# Reading an antibody interface on a Vibrio helix-turn-helix protein

The surface this antibody covers is a patch of helices and adjoining loops, where acidic side chains lie beside hydrophobic and uncharged polar ones. It belongs to a helix-turn-helix domain-containing protein from Vibrio. The binder is an antibody Fv, made of heavy-chain (HC) and light-chain (LC) variable domains.

Target sequence: MTQKSKIELRRELGLRIKKARVKSELTLSELALMVGINRITLGRIEDGASQVGAFTLLSIANVTNRPFLWLMFGSDIPEEHKIIEGFDSVEGD

Starting design: VH: QVQLQQSGTELMRPGASVKISCKAFGYTFTNYSINWMKQRPGQGLDWIGYIFPFNGIKTNNRKFKGKATLTVDRSSSTAYMELSSLTSEDSAVYYCARMPPSNPRDAYWGQGTLVTVSA VL: DIVLTQSPTYLAVSLGQRATISCRASESVSYQGLNKFHWYQQKPGQPPKLLIYRASNLQSGIPARFSGSGSRTDFTLTINPVETDDVATYYCQQDLNLLVTFGSGTKLEIK

Here is the predicted structure of the unmutated complex.
């Protein structure tokens, strides 16, 4: 299995954040307001151009009703964490 | 099932402050914003603002800045709205609700709290 | 602020006929194809009840005789056929960018 670069991982995280936002039917401005950052910063986060802080990501998870670990890793959750019952069933993608 | 239960009727004098509660049942309180609305007798609805319980972030309608203060108590799953420096213009029914945008496909409203301000 | 202008203010309709309520927004309430626009029914002494979300989606438990249409700035609520239980005040609401506004209301009566 090929290891992903930091830039590639950040871009994929940004895409999951955008997917969560769009599925929650929120504008960029709306999500930014709800998590306490400016809209331009959130846009850069979604584009993979800026890193997201841990508390901001946790707030995004709560606003969009997505598991924090799914935002972080998508389907690449480490094997030891996949044993948690019901984790993969929380999200339809 | 989702319910929002509001505190009872308030009879107030001008210049006082009042704090209205909105207790949430049947869902994870921290996952949804609570909105507040004002409705004067025989009139339409005014949005006061919202608060997101997870992080305490709030937005007030500019019209209510300095009038209404929104807070939450996460441990009791309760949202609060405090109205300060009451006047007769504050006499209304006040509602809390889960509603769009943070709840885009559904709405759950409290039963309303009547506030009457009279000399 | 996005102003929502409802018409008519008062509407009298015979039982079994069609009622049509219009709401016009002062600027678009659409974002990337999503109409951030909703319809509510309110009976005296009760909180508003959601009828239609995102302009055209019928809320669970609402009779199919209620429907919504429109996009961007012009929206319509249709009740067909009107029944006695529909006597109420109807409000439109938009929530674009978390800045919520309501229309002034349309009171429906049976003539």

Numbering is sequential along each chain, and binder residues are marked HC or LC. At the start, CDR-H2 lies against target Val35, Phe55 and the stretch from Leu58 to Val63. The light-chain loops cover the region from target Glu25 to Met34, and CDR-H3 also reaches Glu25.

However believable they look, all structures and outcomes here are computed rather than measured. Each trial modifies the reference, meaning the best design so far, and its substitutions carry forward only if it becomes the new reference.

## Trial 1: HC P104S and LC Q32E

Problem: Is the version with HC P104S and LC Q32E a better predicted binder than the starting design?

Solution: Yes, it is predicted to bind better and becomes the reference. HC Pro104 in CDR-H3 rests against target Glu25, whereas serine has no steady partner. Neither does LC residue 32, before or after. Elsewhere, HC Tyr50 gains target Met34, and HC Asn103 meets target Val63 and hydrogen-bonds to its backbone. Removing proline may let the loop settle differently, but neither substitution is tested alone.

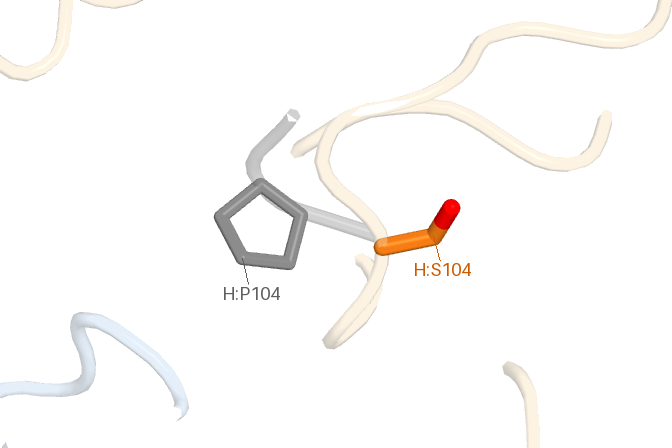
HC P104S, with the old binder overlaid on the new pose, the old side chain gray and the new orange; target residues, blue in close-ups, are too distant to appear. Each close-up shows one of several predicted models, with close polar atoms joined by dashes; the text follows the consensus of the predictions, so the two can differ.

## Trial 2: HC T30G, LC Y31D and LC R54Y

Problem: Could HC T30G, LC Y31D and LC R54Y tighten the modelled hold?

Solution: No, the predicted hold stays similar. LC Tyr54 touches target Glu25 but lacks arginine's salt bridge. LC Asp31 keeps contact with target Thr27, and HC Gly30 gives up a marginal one with target Asn62. Meanwhile, LC Glu32 gains a salt bridge to target Arg21, which may offset the loss.

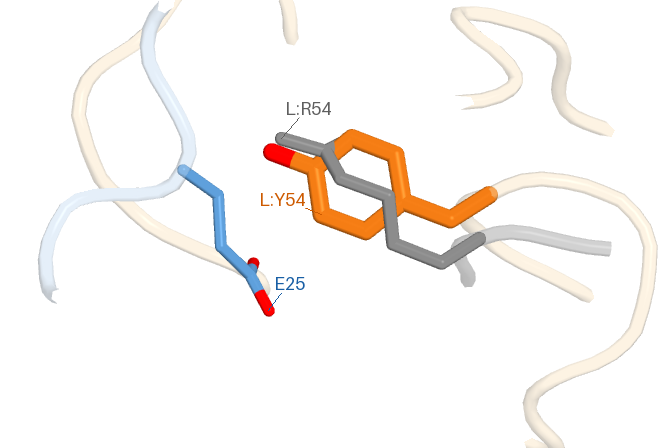
LC R54Y beside target Glu25.

## Trial 3: HC N103R

Problem: How does HC N103R affect recognition of the target?

Solution: Predicted recognition is essentially unchanged. Arginine keeps the hydrogen bond to the target Val63 backbone, adds one to Asn65 and reaches Ser24 and Thr64. The broader contact brings no clear benefit, perhaps because ordering a long, flexible side chain has a cost.

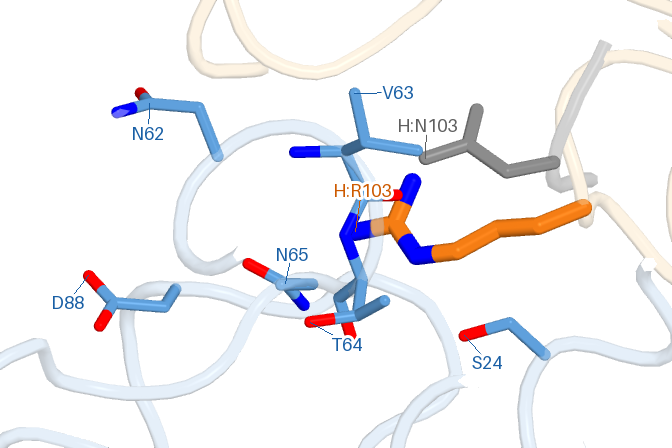
HC N103R with target Ser24, Val63, Thr64 and Asn65.

## Trial 4: HC Y32F, HC F54L and LC R54T

Problem: Would you expect HC Y32F, HC F54L and LC R54T to strengthen, weaken or preserve binding?

Solution: They weaken it, by this prediction. In CDR-H2, HC Phe54 spans target Phe55, Leu58, Ser59 and Asn62, while the smaller leucine retains only Ser59 and Asn62. LC Thr54 cannot form the salt bridge to target Glu25, and HC Phe32 loses a faint touch on target Asn65. Lost packing and lost charge pairing may both contribute.

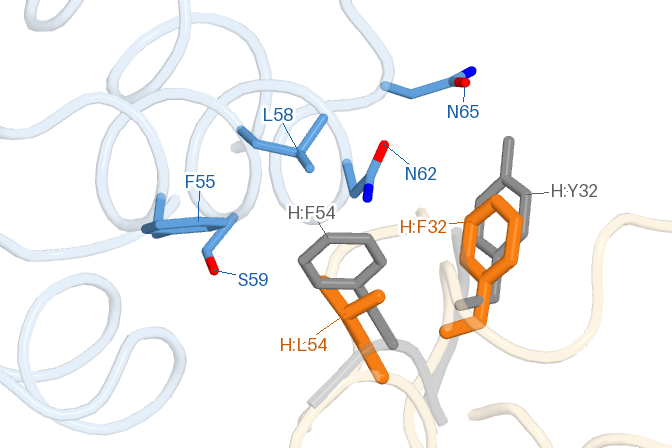
HC F54L and HC Y32F with target Phe55, Leu58, Ser59, Asn62 and Asn65.

## Trial 5: HC P101G, HC N103R and LC Y31E

Problem: Do HC P101G, HC N103R and LC Y31E make a better predicted binder?

Solution: Yes, predicted binding improves, and all three enter the reference. HC Arg103 hydrogen-bonds to target Asn65 and the Asn62 backbone, while HC Gly101 only grazes target Ser24. In CDR-L1, LC Glu31 stays against target Thr27, and neighbouring LC Glu32 gains a salt bridge to target Arg21. Since arginine alone makes little difference in trial 3, the gain appears to need at least one companion substitution.

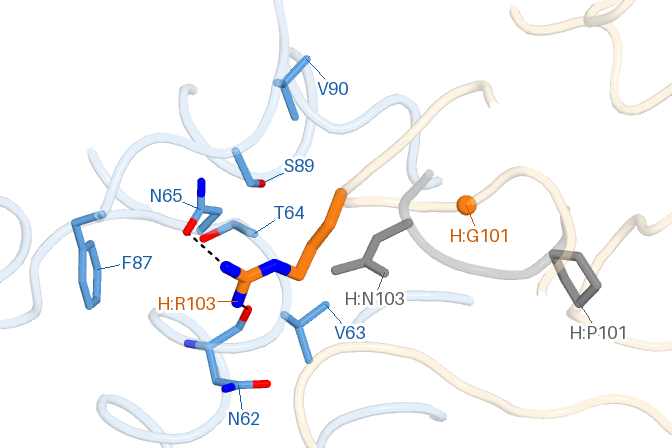
HC N103R and HC P101G with target Asn62, Val63, Thr64 and Asn65.

## Trial 6: HC F52L and LC L98N

Problem: Could HC F52L and LC L98N give a tighter computed hold?

Solution: No, the predicted hold is far looser. HC Phe52 presses against target Met34 and Val63, which leucine hardly reaches. In CDR-L3, LC Leu98 covers target Glu30, Leu33 and Met34, but asparagine keeps only Glu30, bonding to its backbone. That hydrogen bond seems poor compensation for uncovering hydrophobic surface from both chains.

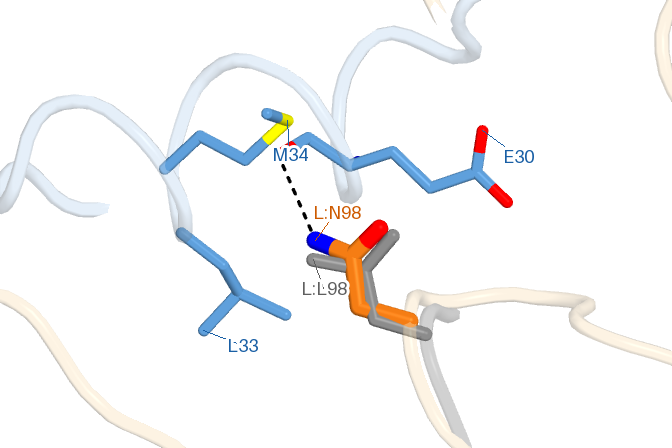
LC L98N with target Glu30, Leu33 and Met34.

## Trial 7: HC F54L

Problem: What does HC F54L alone do to recognition?

Solution: Recognition suffers in the model. Phenylalanine contacts target Ser59 and Asn62, whereas leucine holds only Asn62. This isolates a substitution from trial 4 and suggests that hydrophobicity is not enough here: the breadth of an aromatic ring probably matters.

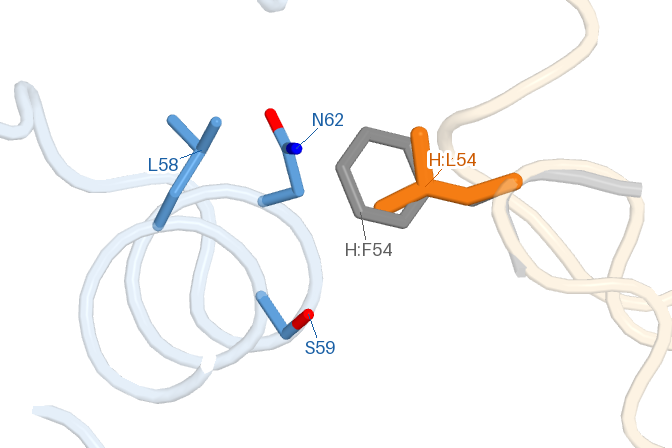
HC F54L with target Leu58, Ser59 and Asn62.

## Trial 8: HC I57V and HC R103M

Problem: Should HC I57V and HC R103M strengthen, weaken or preserve predicted binding?

Solution: They weaken it, by this estimate. Shortening HC Ile57 to valine trades its packing against target Val35 for glancing contacts nearby. HC Met103 is long like arginine but lacks its polar tip, and the hydrogen bonds to target Asn62 and Asn65 disappear. Either substitution could be responsible.

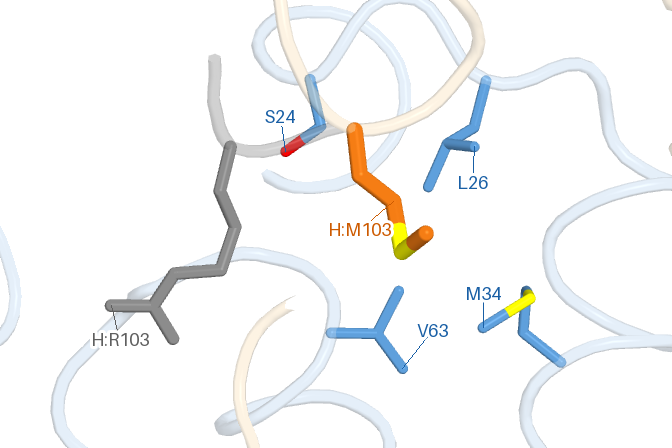
HC R103M with target Ser24, Leu26, Met34 and Val63, the old binder overlaid on the new pose.

## Trial 9: HC F52M and HC G101A

Problem: Is the design with HC F52M and HC G101A expected to outperform the reference?

Solution: No, they are predicted to be on par. HC Met52 keeps target Met34 but loses Val63, and HC Ala101 has no steady partner. Methionine may supply enough of phenylalanine's hydrophobic reach. HC Arg103 also loses its hydrogen bonds to target Asn62 and Asn65, which cautions against blaming those bonds alone for trial 8.

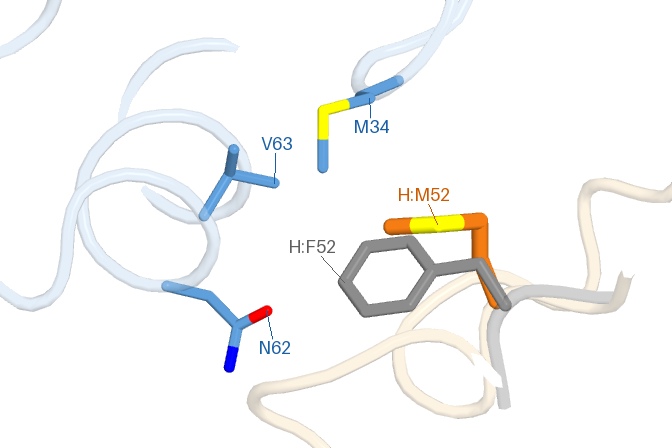
HC F52M with target Met34, Asn62 and Val63.

## Trial 10: HC K58T, HC R103N and LC E31Y

Problem: Might HC K58T, HC R103N and LC E31Y tighten the modelled grip?

Solution: No, the modelled grip loosens. HC Asn103 bonds to the target Thr64 backbone in place of arginine's bonds to Asn62 and Asn65. LC Tyr31 still meets target Thr27, but LC Glu32 loses target Arg21, Thr27 and Leu28. HC residue 58 makes no steady contact either way. This partial reversal of trial 5 hints that LC residue 31 influences its neighbour's placement.

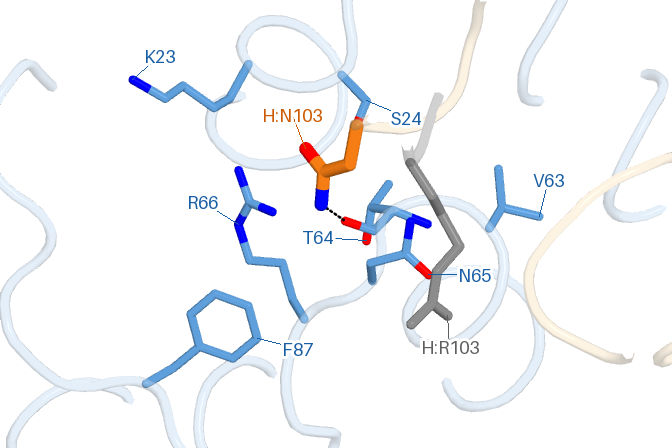
HC R103N with target Val63, Thr64 and Asn65.

## Trial 11: HC I57M, LC K36Y and LC L96P

Problem: How does recognition respond to HC I57M, LC K36Y and LC L96P?

Solution: Predicted recognition suffers greatly. LC Lys36 forms a salt bridge with target Glu30 and a hydrogen bond to the Glu25 backbone; tyrosine instead leans on Thr27. HC Met57 exchanges target Val35 for Leu33 and Gly36, and LC Pro96 only skims the surface. The whole pose shifts, and HC Phe54 loses target Ser59 and Asn62, so the cause is hard to localise.

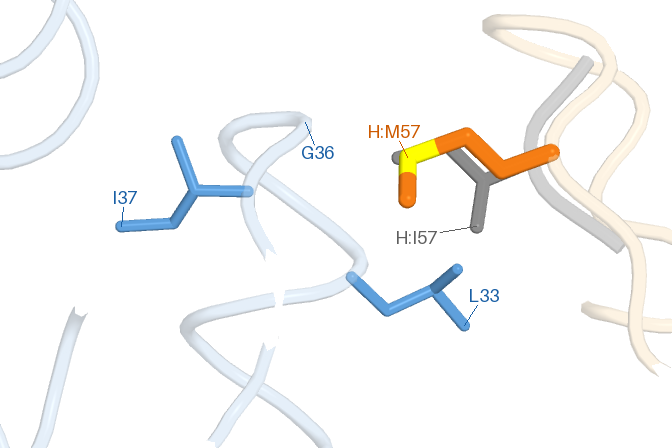
HC I57M with target Leu33, Gly36 and Ile37, the old binder overlaid on the new pose.

## Trial 12: HC R105Y, LC R54P and LC L96G

Problem: What is your estimate of binding after HC R105Y, LC R54P and LC L96G?

Solution: Computed binding weakens sharply. Both arginines form salt bridges with target Glu25. HC Tyr105 still touches and hydrogen-bonds to it, but LC Pro54 loses contact, and LC residue 96 remains marginal. Removing both positive charges may cost much more than removing one, as in trial 2, although proline and glycine could also disturb their loops.

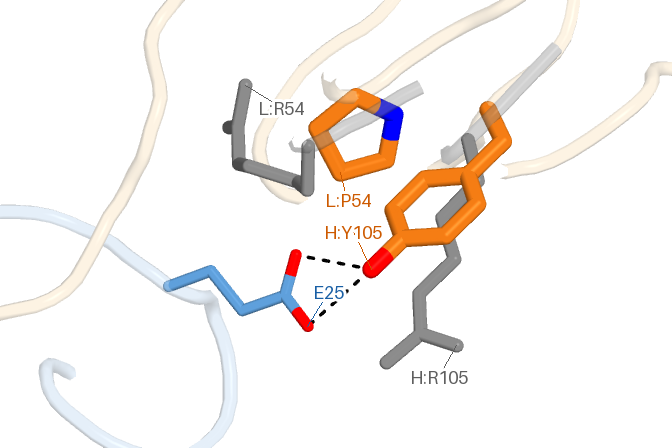
HC R105Y and LC R54P with target Glu25.

## Trial 13: HC F54T, HC R103Q and LC E32L

Problem: Do HC F54T, HC R103Q and LC E32L yield a better predicted binder?

Solution: No, it is predicted to be far poorer. The substitutions remove the ring against target Ser59 and Asn62, the arginine bonded to Asn62 and Asn65, and the glutamate paired with Arg21. The variant cannot be placed reliably on the target, so its new contacts are unknown.

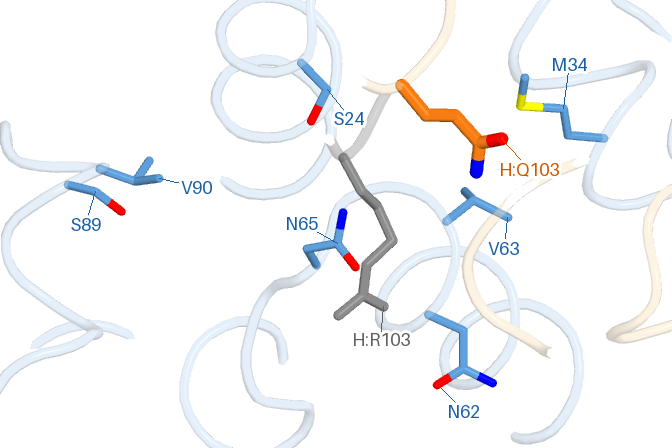
HC R103Q with target Ser24, Asn62, Val63 and Asn65.

## Trial 14: HC R103L, LC E32Y and LC K36L

Problem: Could HC R103L, LC E32Y and LC K36L firm up the predicted hold?

Solution: No, the computed hold is much looser. In the reference, these charged residues engage target Asn62 and Asn65, Arg21, and Glu25 and Glu30, respectively. Leucine side chains cannot hydrogen-bond, and tyrosine lacks glutamate's charge. Lost polar pairing is a plausible cause, but the variant's position is too uncertain to confirm it.

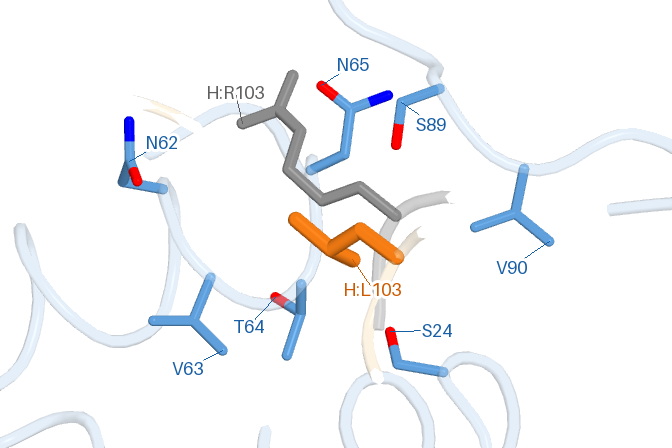
HC R103L with target Asn62, Val63 and Asn65, the variant overlaid on the earlier design's pose.

## Trial 15: HC Y32S, LC E31N and LC K36H

Problem: What happens to recognition with HC Y32S, LC E31N and LC K36H?

Solution: Modelled recognition falls steeply. Histidine, shorter than lysine and mostly neutral, loses the salt bridge to target Glu30 and the bond to the Glu25 backbone. LC Asn31 keeps target Thr27, though LC Glu32 loses target Thr27 and Leu28. HC residue 32 has no steady partner in either form. Losing LC Lys36 is the likeliest cause, but is not isolated.

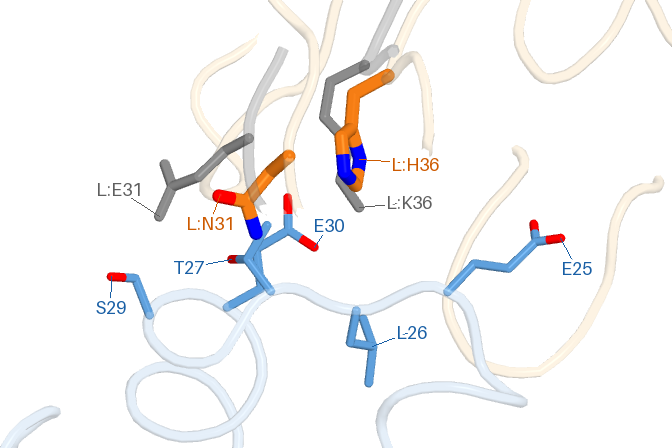
LC K36H and LC E31N with target Glu25, Thr27 and Glu30.

## Trial 16: HC N31Y, HC F52A and HC F54N

Problem: Are HC N31Y, HC F52A and HC F54N expected to strengthen, weaken or preserve binding?

Solution: They weaken it greatly, by this prediction. HC Tyr31 loses asparagine's hydrogen bond to target Asn62. Without the two phenylalanine rings, their contacts with target Met34, Val63, Ser59 and Asn62 vanish, and HC Ile57 also leaves target Val35. Small or polar replacements apparently cannot keep CDR-H2 seated.

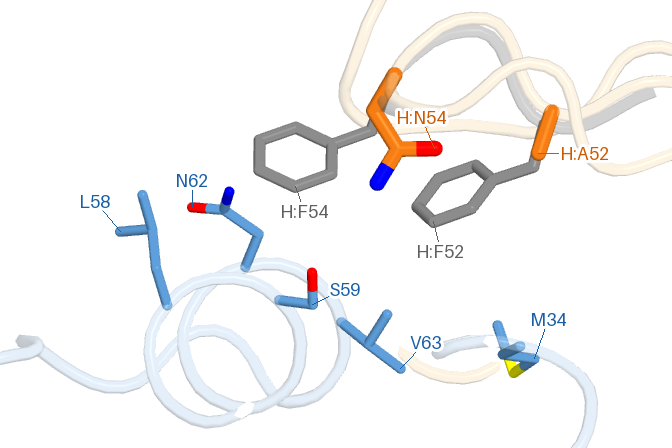
HC F54N and HC F52A with target Met34, Ser59, Asn62 and Val63.

## Trial 17: HC F54W

Problem: Is the HC F54W version a better predicted binder than the reference?

Solution: Yes, it is predicted to bind better and becomes the reference. Where phenylalanine lies against target Ser59 and Asn62, tryptophan covers Met34 and Val63 and hydrogen-bonds to the Met34 backbone. Its larger ring system and NH donor plausibly suit a hydrophobic patch with an available carbonyl. The gain comes even though HC Phe52 loses target Val63 and HC Ile57 loses target Val35.

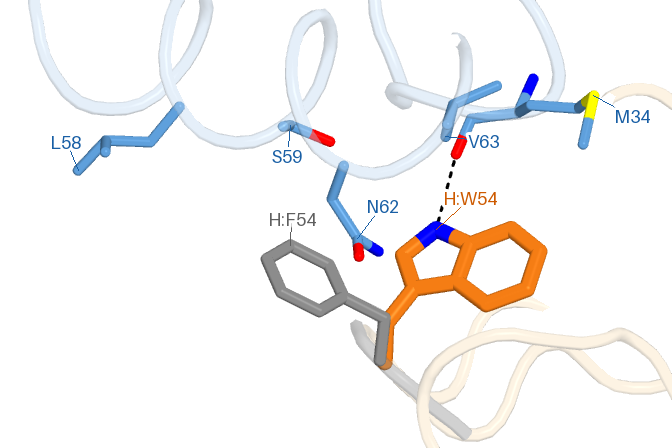
HC F54W with target Met34, Ser59, Asn62 and Val63.

## Trial 18: LC E31D, LC Q59A and LC L98F

Problem: Could LC E31D, LC Q59A and LC L98F give a tighter modelled hold?

Solution: No, the predicted hold is looser. LC Asp31 keeps target Thr27, LC Phe98 keeps target Glu30, Leu33 and Met34, and LC residue 59 has no steady contact before or after. These local contacts do not explain the decline. Farther away, HC Ser102 loses its packing against target Val63, and HC Arg103 loses hydrogen bonds to target Asn62 and Asn65.

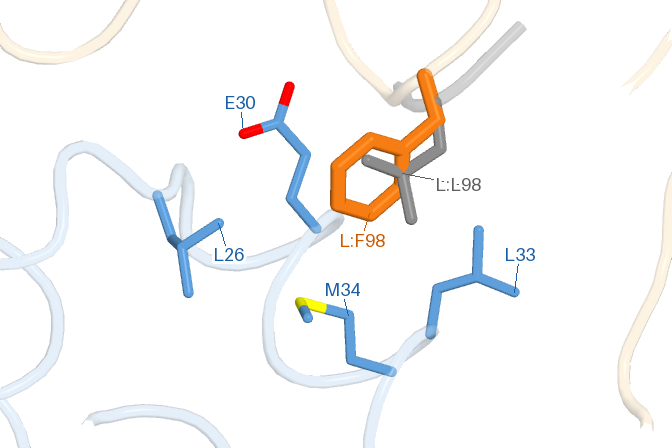
LC L98F with target Leu26, Glu30, Leu33 and Met34.

## The resulting design

The best design comes from trial 17 and is predicted to bind far better than the start. It carries HC F54W, P101G, N103R and P104S, with LC Y31E and Q32E.

Final sequence: VH: QVQLQQSGTELMRPGASVKISCKAFGYTFTNYSINWMKQRPGQGLDWIGYIFPWNGIKTNNRKFKGKATLTVDRSSSTAYMELSSLTSEDSAVYYCARMPGSRSRDAYWGQGTLVTVSA VL: DIVLTQSPTYLAVSLGQRATISCRASESVSEEGLNKFHWYQQKPGQPPKLLIYRASNLQSGIPARFSGSGSRTDFTLTINPVETDDVATYYCQQDLNLLVTFGSGTKLEIK

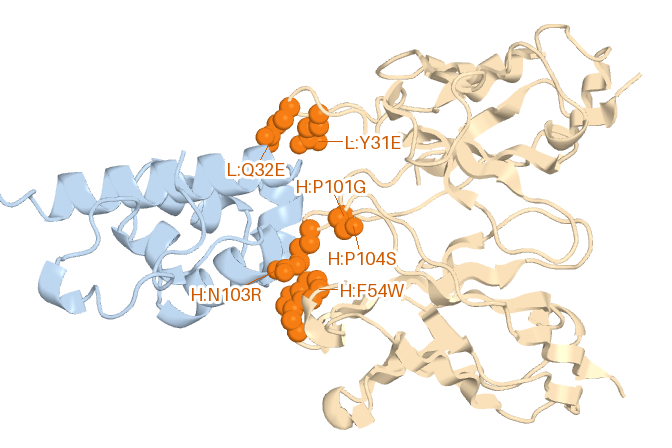
The final complex, with the target pale blue, the binder pale orange and side chains that differ from the start as orange spheres.

## What this target wants from a binder

Around target Met34 and Val63, the predictions favor broad hydrophobic coverage. The clearest evidence is at HC position 54, where single substitutions put tryptophan above phenylalanine and leucine below it. HC position 52 appears to suit phenylalanine or methionine, and leucine remains the best-supported choice at LC position 98.

From target Arg21 to Glu30, they favor complementary charges: LC Lys36 facing target Glu30, arginine at LC position 54 or HC position 105 facing target Glu25, and LC Glu32 facing target Arg21. LC Glu31, HC Gly101 and HC Arg103 are favored as a group, with the arginine reaching target Asn62 and Asn65. These preferences rest mostly on combined substitutions, so each is less certain.

The predictions disfavor shrinking the CDR-H2 aromatics to small or polar residues, replacing LC Lys36, and removing both arginines beside target Glu25. The designs they favor add hydrogen bonds while keeping the hydrophobic patch covered and the charges paired.